A minibinder against a lipocalin-like domain-containing protein

The starting design was a 70-residue minibinder that laid its second helix across the strands of a lipocalin-like domain-containing protein, with its first helix and its tail reaching loops on either side. All structures and effects on binding described here came from a prediction model, not from laboratory measurements.

Target sequence: MKNAIMLLVLALFATSVHSQSLTQKDLTGTWLVTNVENSSSNLKMATAMKNAIINLYADNSFEIKEKQDDGTYSYKTTTNKNATWSYNPSTQTISTTRSKMTLKVSQSGGKTYFADADSGLKFEVTKPI

Starting binder sequence: MKVIIYKGLTKKELKKLKKKLKKRRKKLKKRGNDELVLKADVIIAIIEMILERSQAPEEPKLFDLSDPND

The two are predicted to dock like this:
């Protein structure tokens, strides 16, 4: 009967760990936008953000690079040079300075999402590196 | 083509790798392999960011640009 109590405690831990899924360390790095959901909320921004790069740097610098549609390999930084990011794990929210983005982080079906409150867009993201 | 990006790559080696990636991208674009073209573009952008910020990944990262038509 002690094995049943152990399994229950392990199941509770697994559930708790799952609900606290992402830390600031997990978010730090380079993210590629692979898809944009709810694009009708802001079609111009949805187009700009497809295949964009979101950099959450370890020094808290925040940077977005938009892929140019001129047939080249080029990316262009569109964020203020001094933009920063911070993360509240209790709300799973990335806040920025010198940018209008506030990104609610979620995970579903093995995929990571950044939902932008200002535009209503939801970015599907992956770490390429 | 397979590409490994790691912390020990010098600026000279990164610039050489970027040139090699541009050539591979041109070949992939000529073939119409848009998925691999995008992957090459992302890798080139990553190399440019490393060169600008001196921020290499903590772990070596392998990128595979192999095309079945090679």
């Amino acid at each position: 009967m002690k094995n049943a109590i152990m399994l229950l405690v392990l199941a509770l831990f697994a559930t708790s760990v799952h609900s606290q899924s992402l830390t600031q360390k997990d978010l730090t790095g380079t993210w590629l936008v692979t898809n944009v959901e709810n694009s009708s909320s802001n079609l111009k921004m949805a187009t700009a953000m497809k295949n964009a790069i979101i950099n959450l740097y370890a020094d808290n610098s925040f940077e977005i690079k938009e892929k140019q549609d001129d047939g080249t390999y080029s990316y262009k930084t569109t964020t203020n040079k001094n933009a920063t990011w911070s993360y509240n794990p209790s709300t799973q929210t990335i806040s920025t300075t010198r940018s209008k983005m506030t990104l609610k982080v979620s995970q579903s079906g093995g995929k990571t999402y950044f939902a932008d409150a200002d535009s209503g867009l939801k970015f599907e993201v992956t770490k390429p590196i | 083509m397979k590409v490994i990006i790691y912390k020990g790559l010098t600026k000279k080696e990164l610039k050489k790798l970027k040139k090699k990636l541009k050539k591979r991208r041109k070949k992939l674009k000529k073939r119409g392999n848009d998925e691999l073209v995008l992957k090459a573009d992302v890798i080139i952008a990553i190399i440019e960011m490393i060169l600008e910020r001196s921020q290499a990944p903590e772990e070596p990262k392998l990128f595979d640009l192999s095309d079945p038509n090679d």

From the binder's first helix, Lys22, Arg25 and Lys29 hydrogen-bonded to the target loop running from Gly71 to Tyr73. The second helix offered mostly hydrophobic side chains, along with salt bridges from Asp41 to target Lys67 and from Arg53 to target Asp59. The binder's Ile46, Pro57, Lys61 and Phe63 gathered around the target's last residue, Ile129. This design was the first lead, and each round was built on and compared with the current lead.

Round 1 tried R53Y, and predicted affinity decreased sharply. In the binder's second helix, Arg53 had rested against target Tyr57 while pairing with Asp59. Tyrosine kept the Tyr57 contact but had no positive charge for the salt bridge, the likely source of the loss.

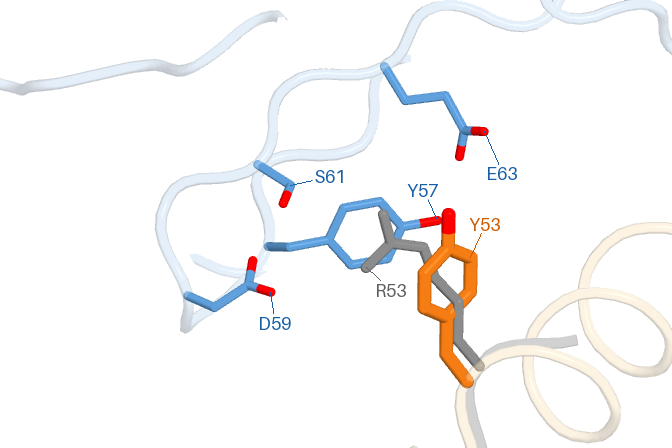
R53Y near target Tyr57 and Asp59, with the old side chain gray, the new one orange and target residues blue. Only one of the repeated predictions is pictured each time, with dashes for its possible hydrogen bonds; a bond that most other predictions lack is treated as absent in the text.

Round 2 combined R25K and R53F, with a large decrease in predicted affinity. The model could not place the binder reliably. Arg25 had hydrogen-bonded to the backbone of target Gly71 and Thr72, and Arg53 had supplied a salt bridge, so either replacement could have been responsible.

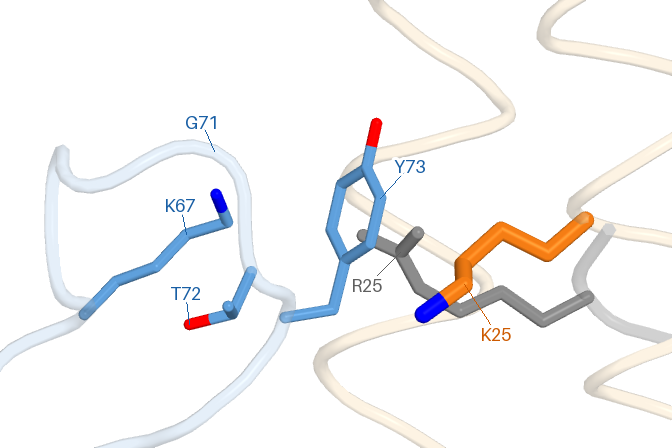
R25K with target Lys67, Gly71, Thr72 and Tyr73.

With K22R and E52Y in round 3, predicted affinity decreased. Binder Lys22 had lain against target Tyr73 and hydrogen-bonded to it, whereas arginine found no lasting partner. Position 52 engaged the target in neither form, and binder Met49 shifted from target Ile53 and Lys65 to Tyr57. The two changes could not be judged separately.

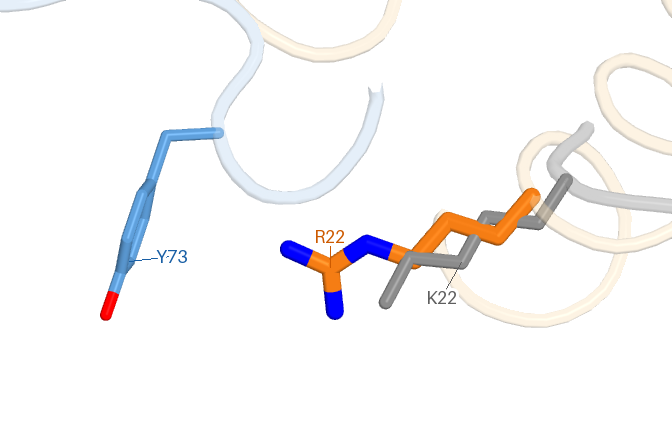
K22R beside target Tyr73.

Round 4 made the change M49I, and predicted affinity increased. In the second helix, methionine had touched target Ile53 and Lys65, while isoleucine retained only Lys65. The contacts did not explain the gain, though a compact, less flexible hydrophobic side chain may fit this spot at lower cost. This design became the current lead.

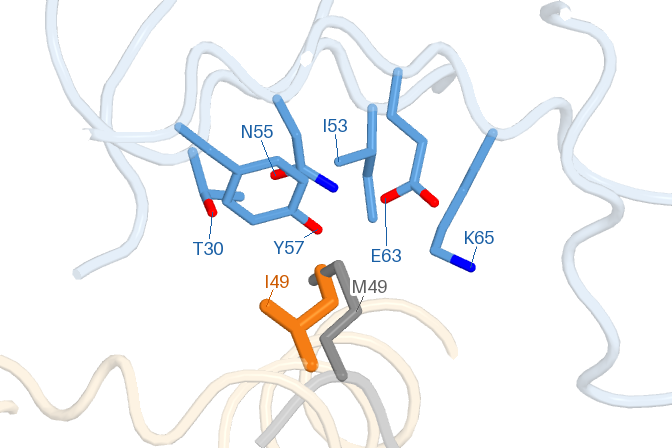
M49I among target Thr30, Ile53, Asn55, Tyr57, Glu63 and Lys65.

I46H, in round 5, brought a steep decrease in predicted affinity. Binder Ile46 had nestled against target Pro128 and Ile129, and with histidine no dependable binding arrangement emerged. A polar ring was probably a poor match for those nonpolar neighbours.

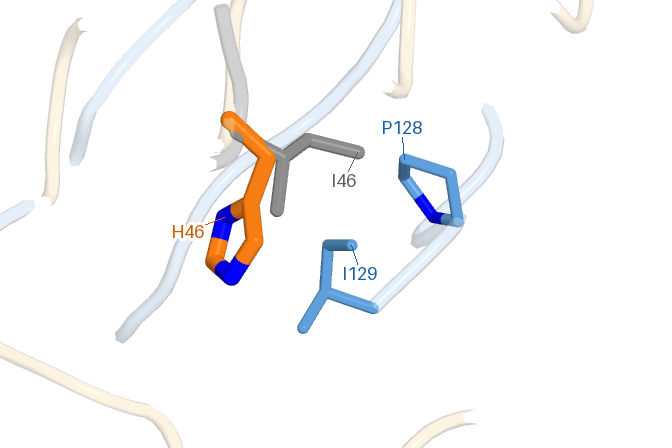
I46H next to target Pro128 and Ile129.

Round 6 tested I46L, and predicted affinity decreased. Leucine still met target Pro128 and Ile129, but binder Arg25 lost its hydrogen bond to target Gly71. Because leucine and isoleucine differ only in branching, shape at this position seemed to affect how the whole binder sat.

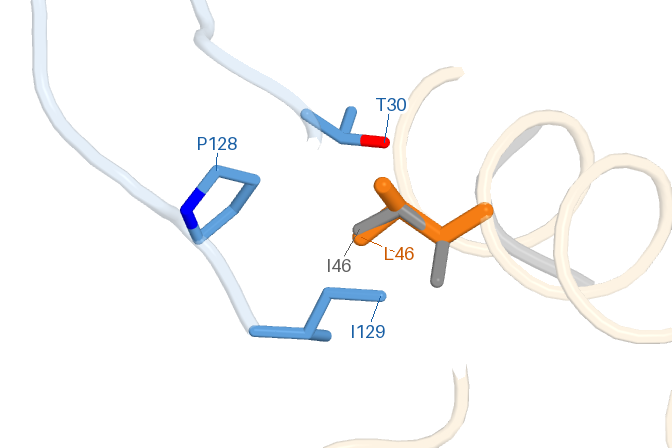
I46L with target Thr30, Pro128 and Ile129.

The changes in round 7 were K22W and R25I, and predicted affinity decreased greatly. Neither new side chain held on to the target loop that lysine and arginine had gripped. Binder Ile44 also left target Tyr73, and binder Pro57 left Ile129. Together, these hydrophobic replacements apparently could not stand in for the lost hydrogen bonds.

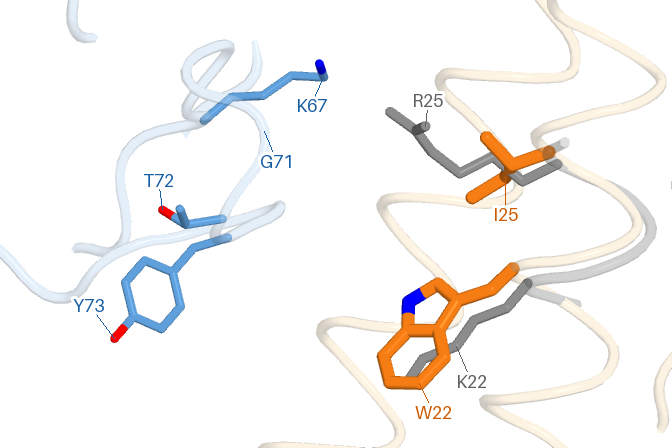
K22W and R25I by target Lys67, Gly71, Thr72 and Tyr73.

Round 8 introduced I49D, giving a large decrease in predicted affinity. Where isoleucine had simply leaned on target Lys65, aspartate formed a salt bridge with it and a hydrogen bond to Asn55. It also sat near the target's negatively charged Glu63. That repulsion, plus the cost of stripping water from a carboxylate, may have outweighed the new bonds.

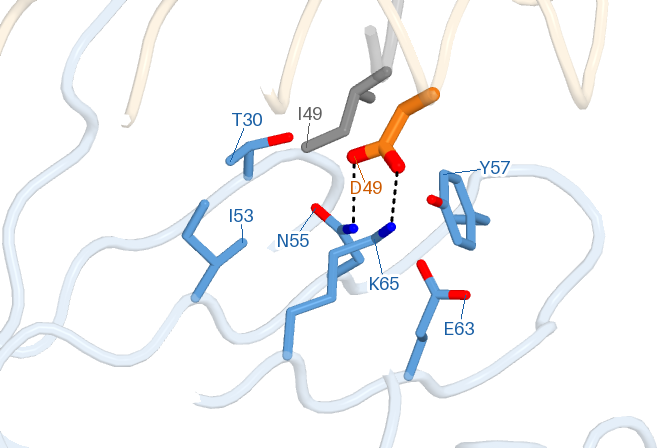
I49D amid target Ile53, Asn55, Tyr57, Glu63 and Lys65.

After I46M in round 9, predicted affinity decreased steeply, and the binder's position became uncertain. Methionine is hydrophobic but unbranched and flexible. As with leucine, hydrophobicity alone seemed insufficient to reproduce isoleucine's fit against target Pro128 and Ile129.

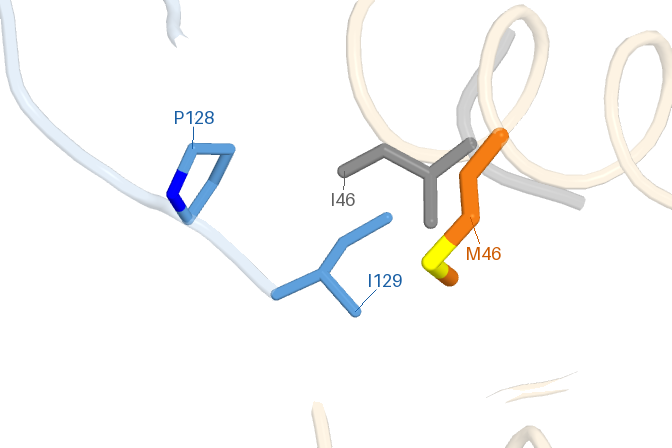
I46M alongside target Pro128 and Ile129.

Round 10 paired R25K with P57K, and predicted affinity decreased markedly. Binder Lys25 only grazed target Ser74, giving up arginine's backbone hydrogen bonds, while binder Lys22 and Ile44 came away from target Tyr73. In the binder's loop, Lys57 kept proline's contact with target Ile129 and added a hydrogen bond to its backbone. The lost contacts clustered around the first helix, though neither change was tested alone.

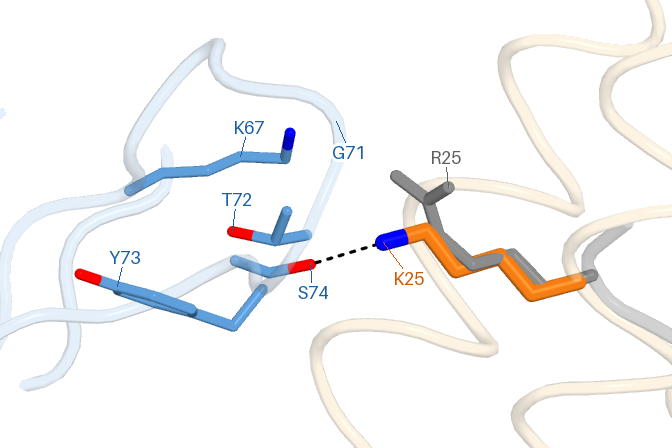
R25K near the target's Lys67 and Gly71 to Ser74.

K61F followed in round 11 and decreased predicted affinity. On the binder's second strand, phenylalanine reached target Pro128 as well as Ile129, which lysine had already touched. Binder Ile49 and Ile50 gained contacts too, but binder Phe63 lost both Pro128 and Ile129. The new ring appeared to displace a useful neighbour.

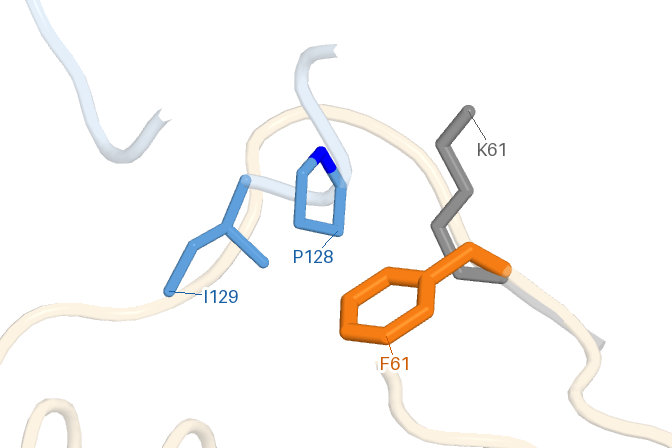
K61F at target Pro128 and Ile129, with the old binder laid onto the new pose.

In round 12, I49E produced a large decrease in predicted affinity. Glutamate replaced isoleucine's nonpolar contact with a salt bridge to target Lys65, and it touched and hydrogen-bonded to Tyr57. Like aspartate, however, it lay close to target Glu63, suggesting the same charge penalty. Binder Lys22 and Arg25 also lost hydrogen bonds to target Tyr73 and Gly71, respectively.

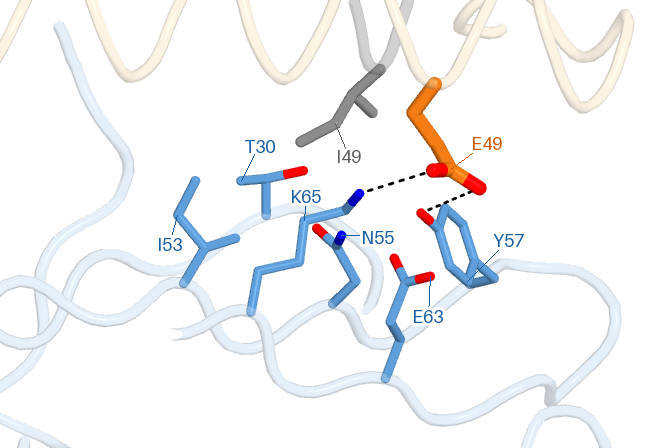
I49E among target Ile53, Asn55, Tyr57, Glu63 and Lys65.

Round 13 tried R25M, and predicted affinity decreased. Methionine stayed against target Tyr73 but could not donate arginine's hydrogen bonds to the loop backbone. Binder Ile44 lost Tyr73, and binder Asp41 exchanged close packing with target Lys67 for Tyr75. Arginine's bonds were evidently worth more than relief from its like-charge neighbour, Lys67.

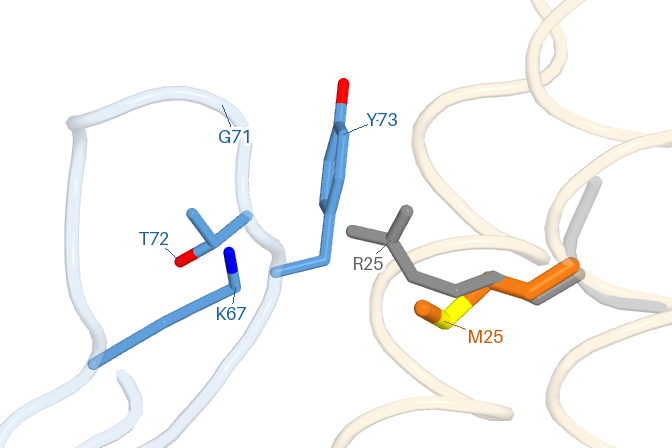
R25M facing target Lys67, Gly71, Thr72 and Tyr73.

When round 14 combined I49M and A56Y, predicted affinity decreased. The restored methionine merely brushed target Thr30, Asn55 and Tyr57 instead of resting on Lys65. Position 56, in a binder loop, had no consistent partner before or after. The result agreed with round 4, although the tyrosine may have contributed.

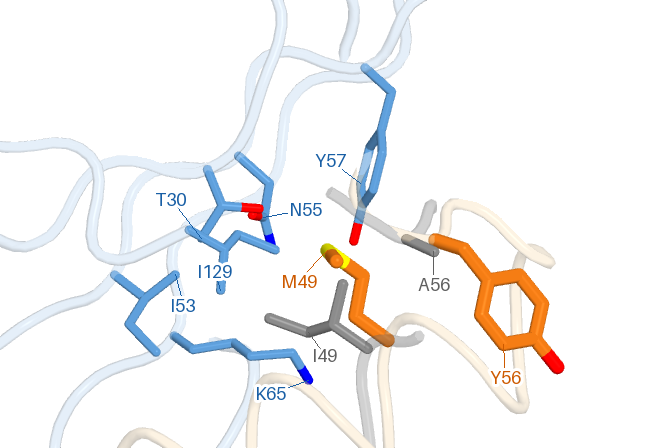
I49M and A56Y with target Thr30, Ile53, Asn55, Tyr57, Lys65 and Ile129.

R53L came in round 15, and predicted affinity decreased sharply, leaving no trustworthy placement for the binder. Leucine, like tyrosine and phenylalanine, lacked the charge to pair with target Asp59, which strengthened the case for that salt bridge.

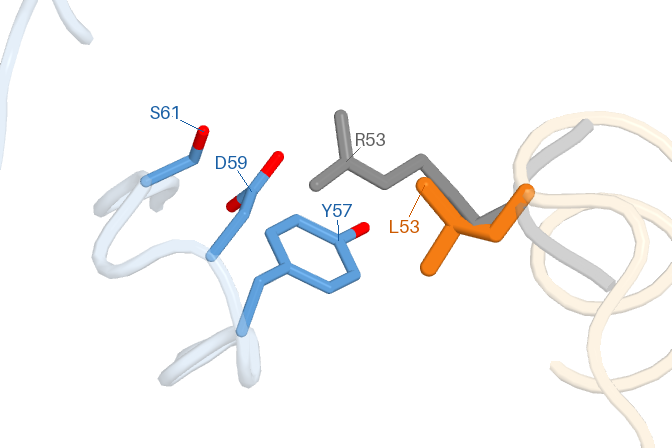
R53L near target Tyr57, Asp59 and Ser61, with the variant laid onto the earlier design's pose.

Round 16 tested R25W, with a large decrease in predicted affinity. Tryptophan touched target Tyr73 but made none of arginine's backbone hydrogen bonds. Binder Ile49 gained target Ile53, yet binder Lys22 lost its bond to Tyr73, and binder Pro57 and Lys61 slipped off Ile129. The bulky ring may have shifted the binder more than methionine had.

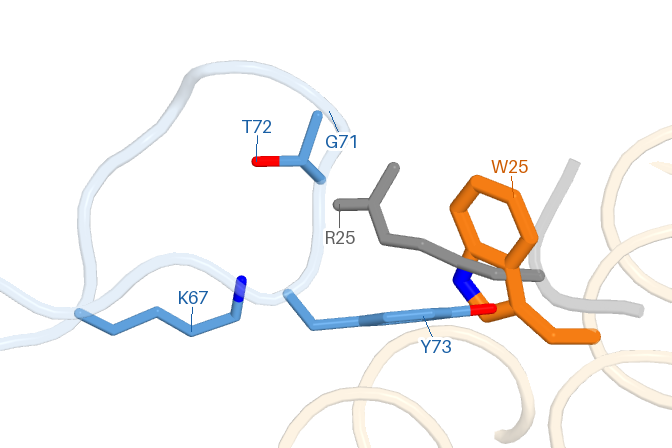
R25W beside target Lys67, Gly71, Thr72 and Tyr73.

With E35D and S54G in round 17, predicted affinity increased. Position 35 lay in the binder's second helix and position 54 in the loop after it, and neither engaged the target before or after. An indirect effect on the binder's shape was possible, but the contacts offered no explanation, and neither change could be credited alone. Both joined M49I in the current lead.

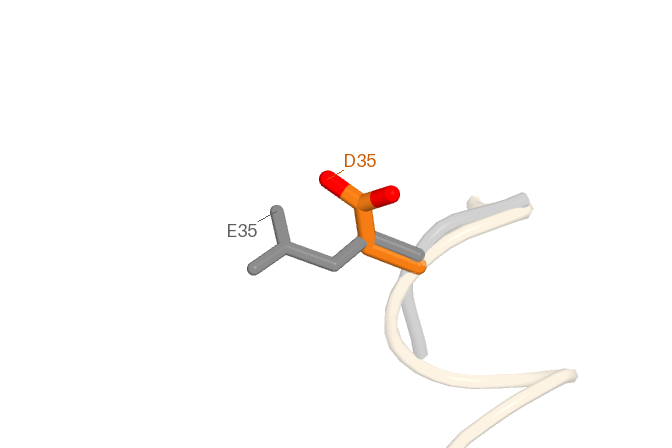
E35D, with no target residue close enough to be drawn.

Round 18 combined R25E and I46K, and predicted affinity decreased greatly, with the model unable to settle on a complex. Glutamate could not donate arginine's hydrogen bonds to the target loop, and lysine brought a charge to the position facing nonpolar Pro128 and Ile129. Either could have been enough.

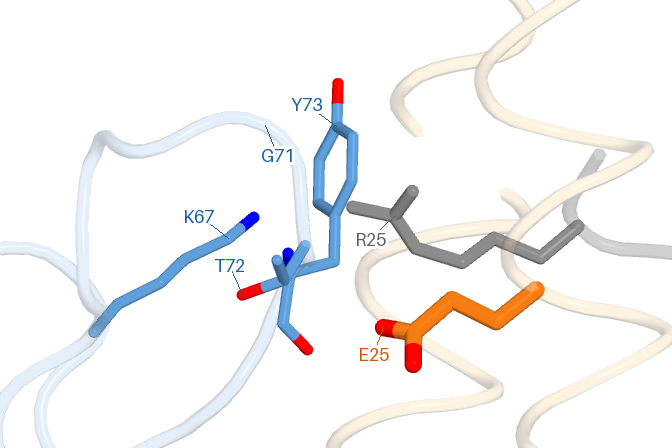
R25E with target Lys67, Gly71, Thr72 and Tyr73.

The best design overall came from round 17 and carried E35D, M49I and S54G. Its predicted affinity was far higher than the starting design's, and its interface was modelled with confidence. Most original contacts persisted, while binder Gln55 now touched target Tyr57 and binder Val42 no longer reached Pro128.

Final binder sequence: MKVIIYKGLTKKELKKLKKKLKKRRKKLKKRGNDDLVLKADVIIAIIEIILERGQAPEEPKLFDLSDPND

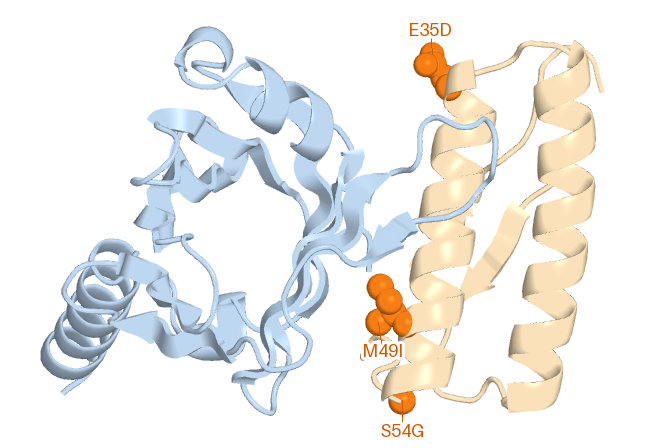
The whole final complex, with the target pale blue, the binder pale orange and side chains that differ from the start as orange spheres.

For this target, the predictions favored a largely hydrophobic helix held by polar anchors. Binder position 25 called for arginine to bond with the backbone of target Gly71 and Thr72, and position 53 for arginine to pair with target Asp59. Between these anchors, isoleucine did best at binder position 46, against target Pro128 and Ile129, and at position 49, against target Lys65. The binder's Lys22 at target Tyr73, Asp41 at Lys67 and Phe63 at Pro128 and Ile129 also looked worth keeping, on less direct evidence. The predictions argued against uncharged replacements for either arginine, acids at position 49 near target Glu63, even closely related substitutes at position 46, and a ring at position 61 that could crowd out Phe63.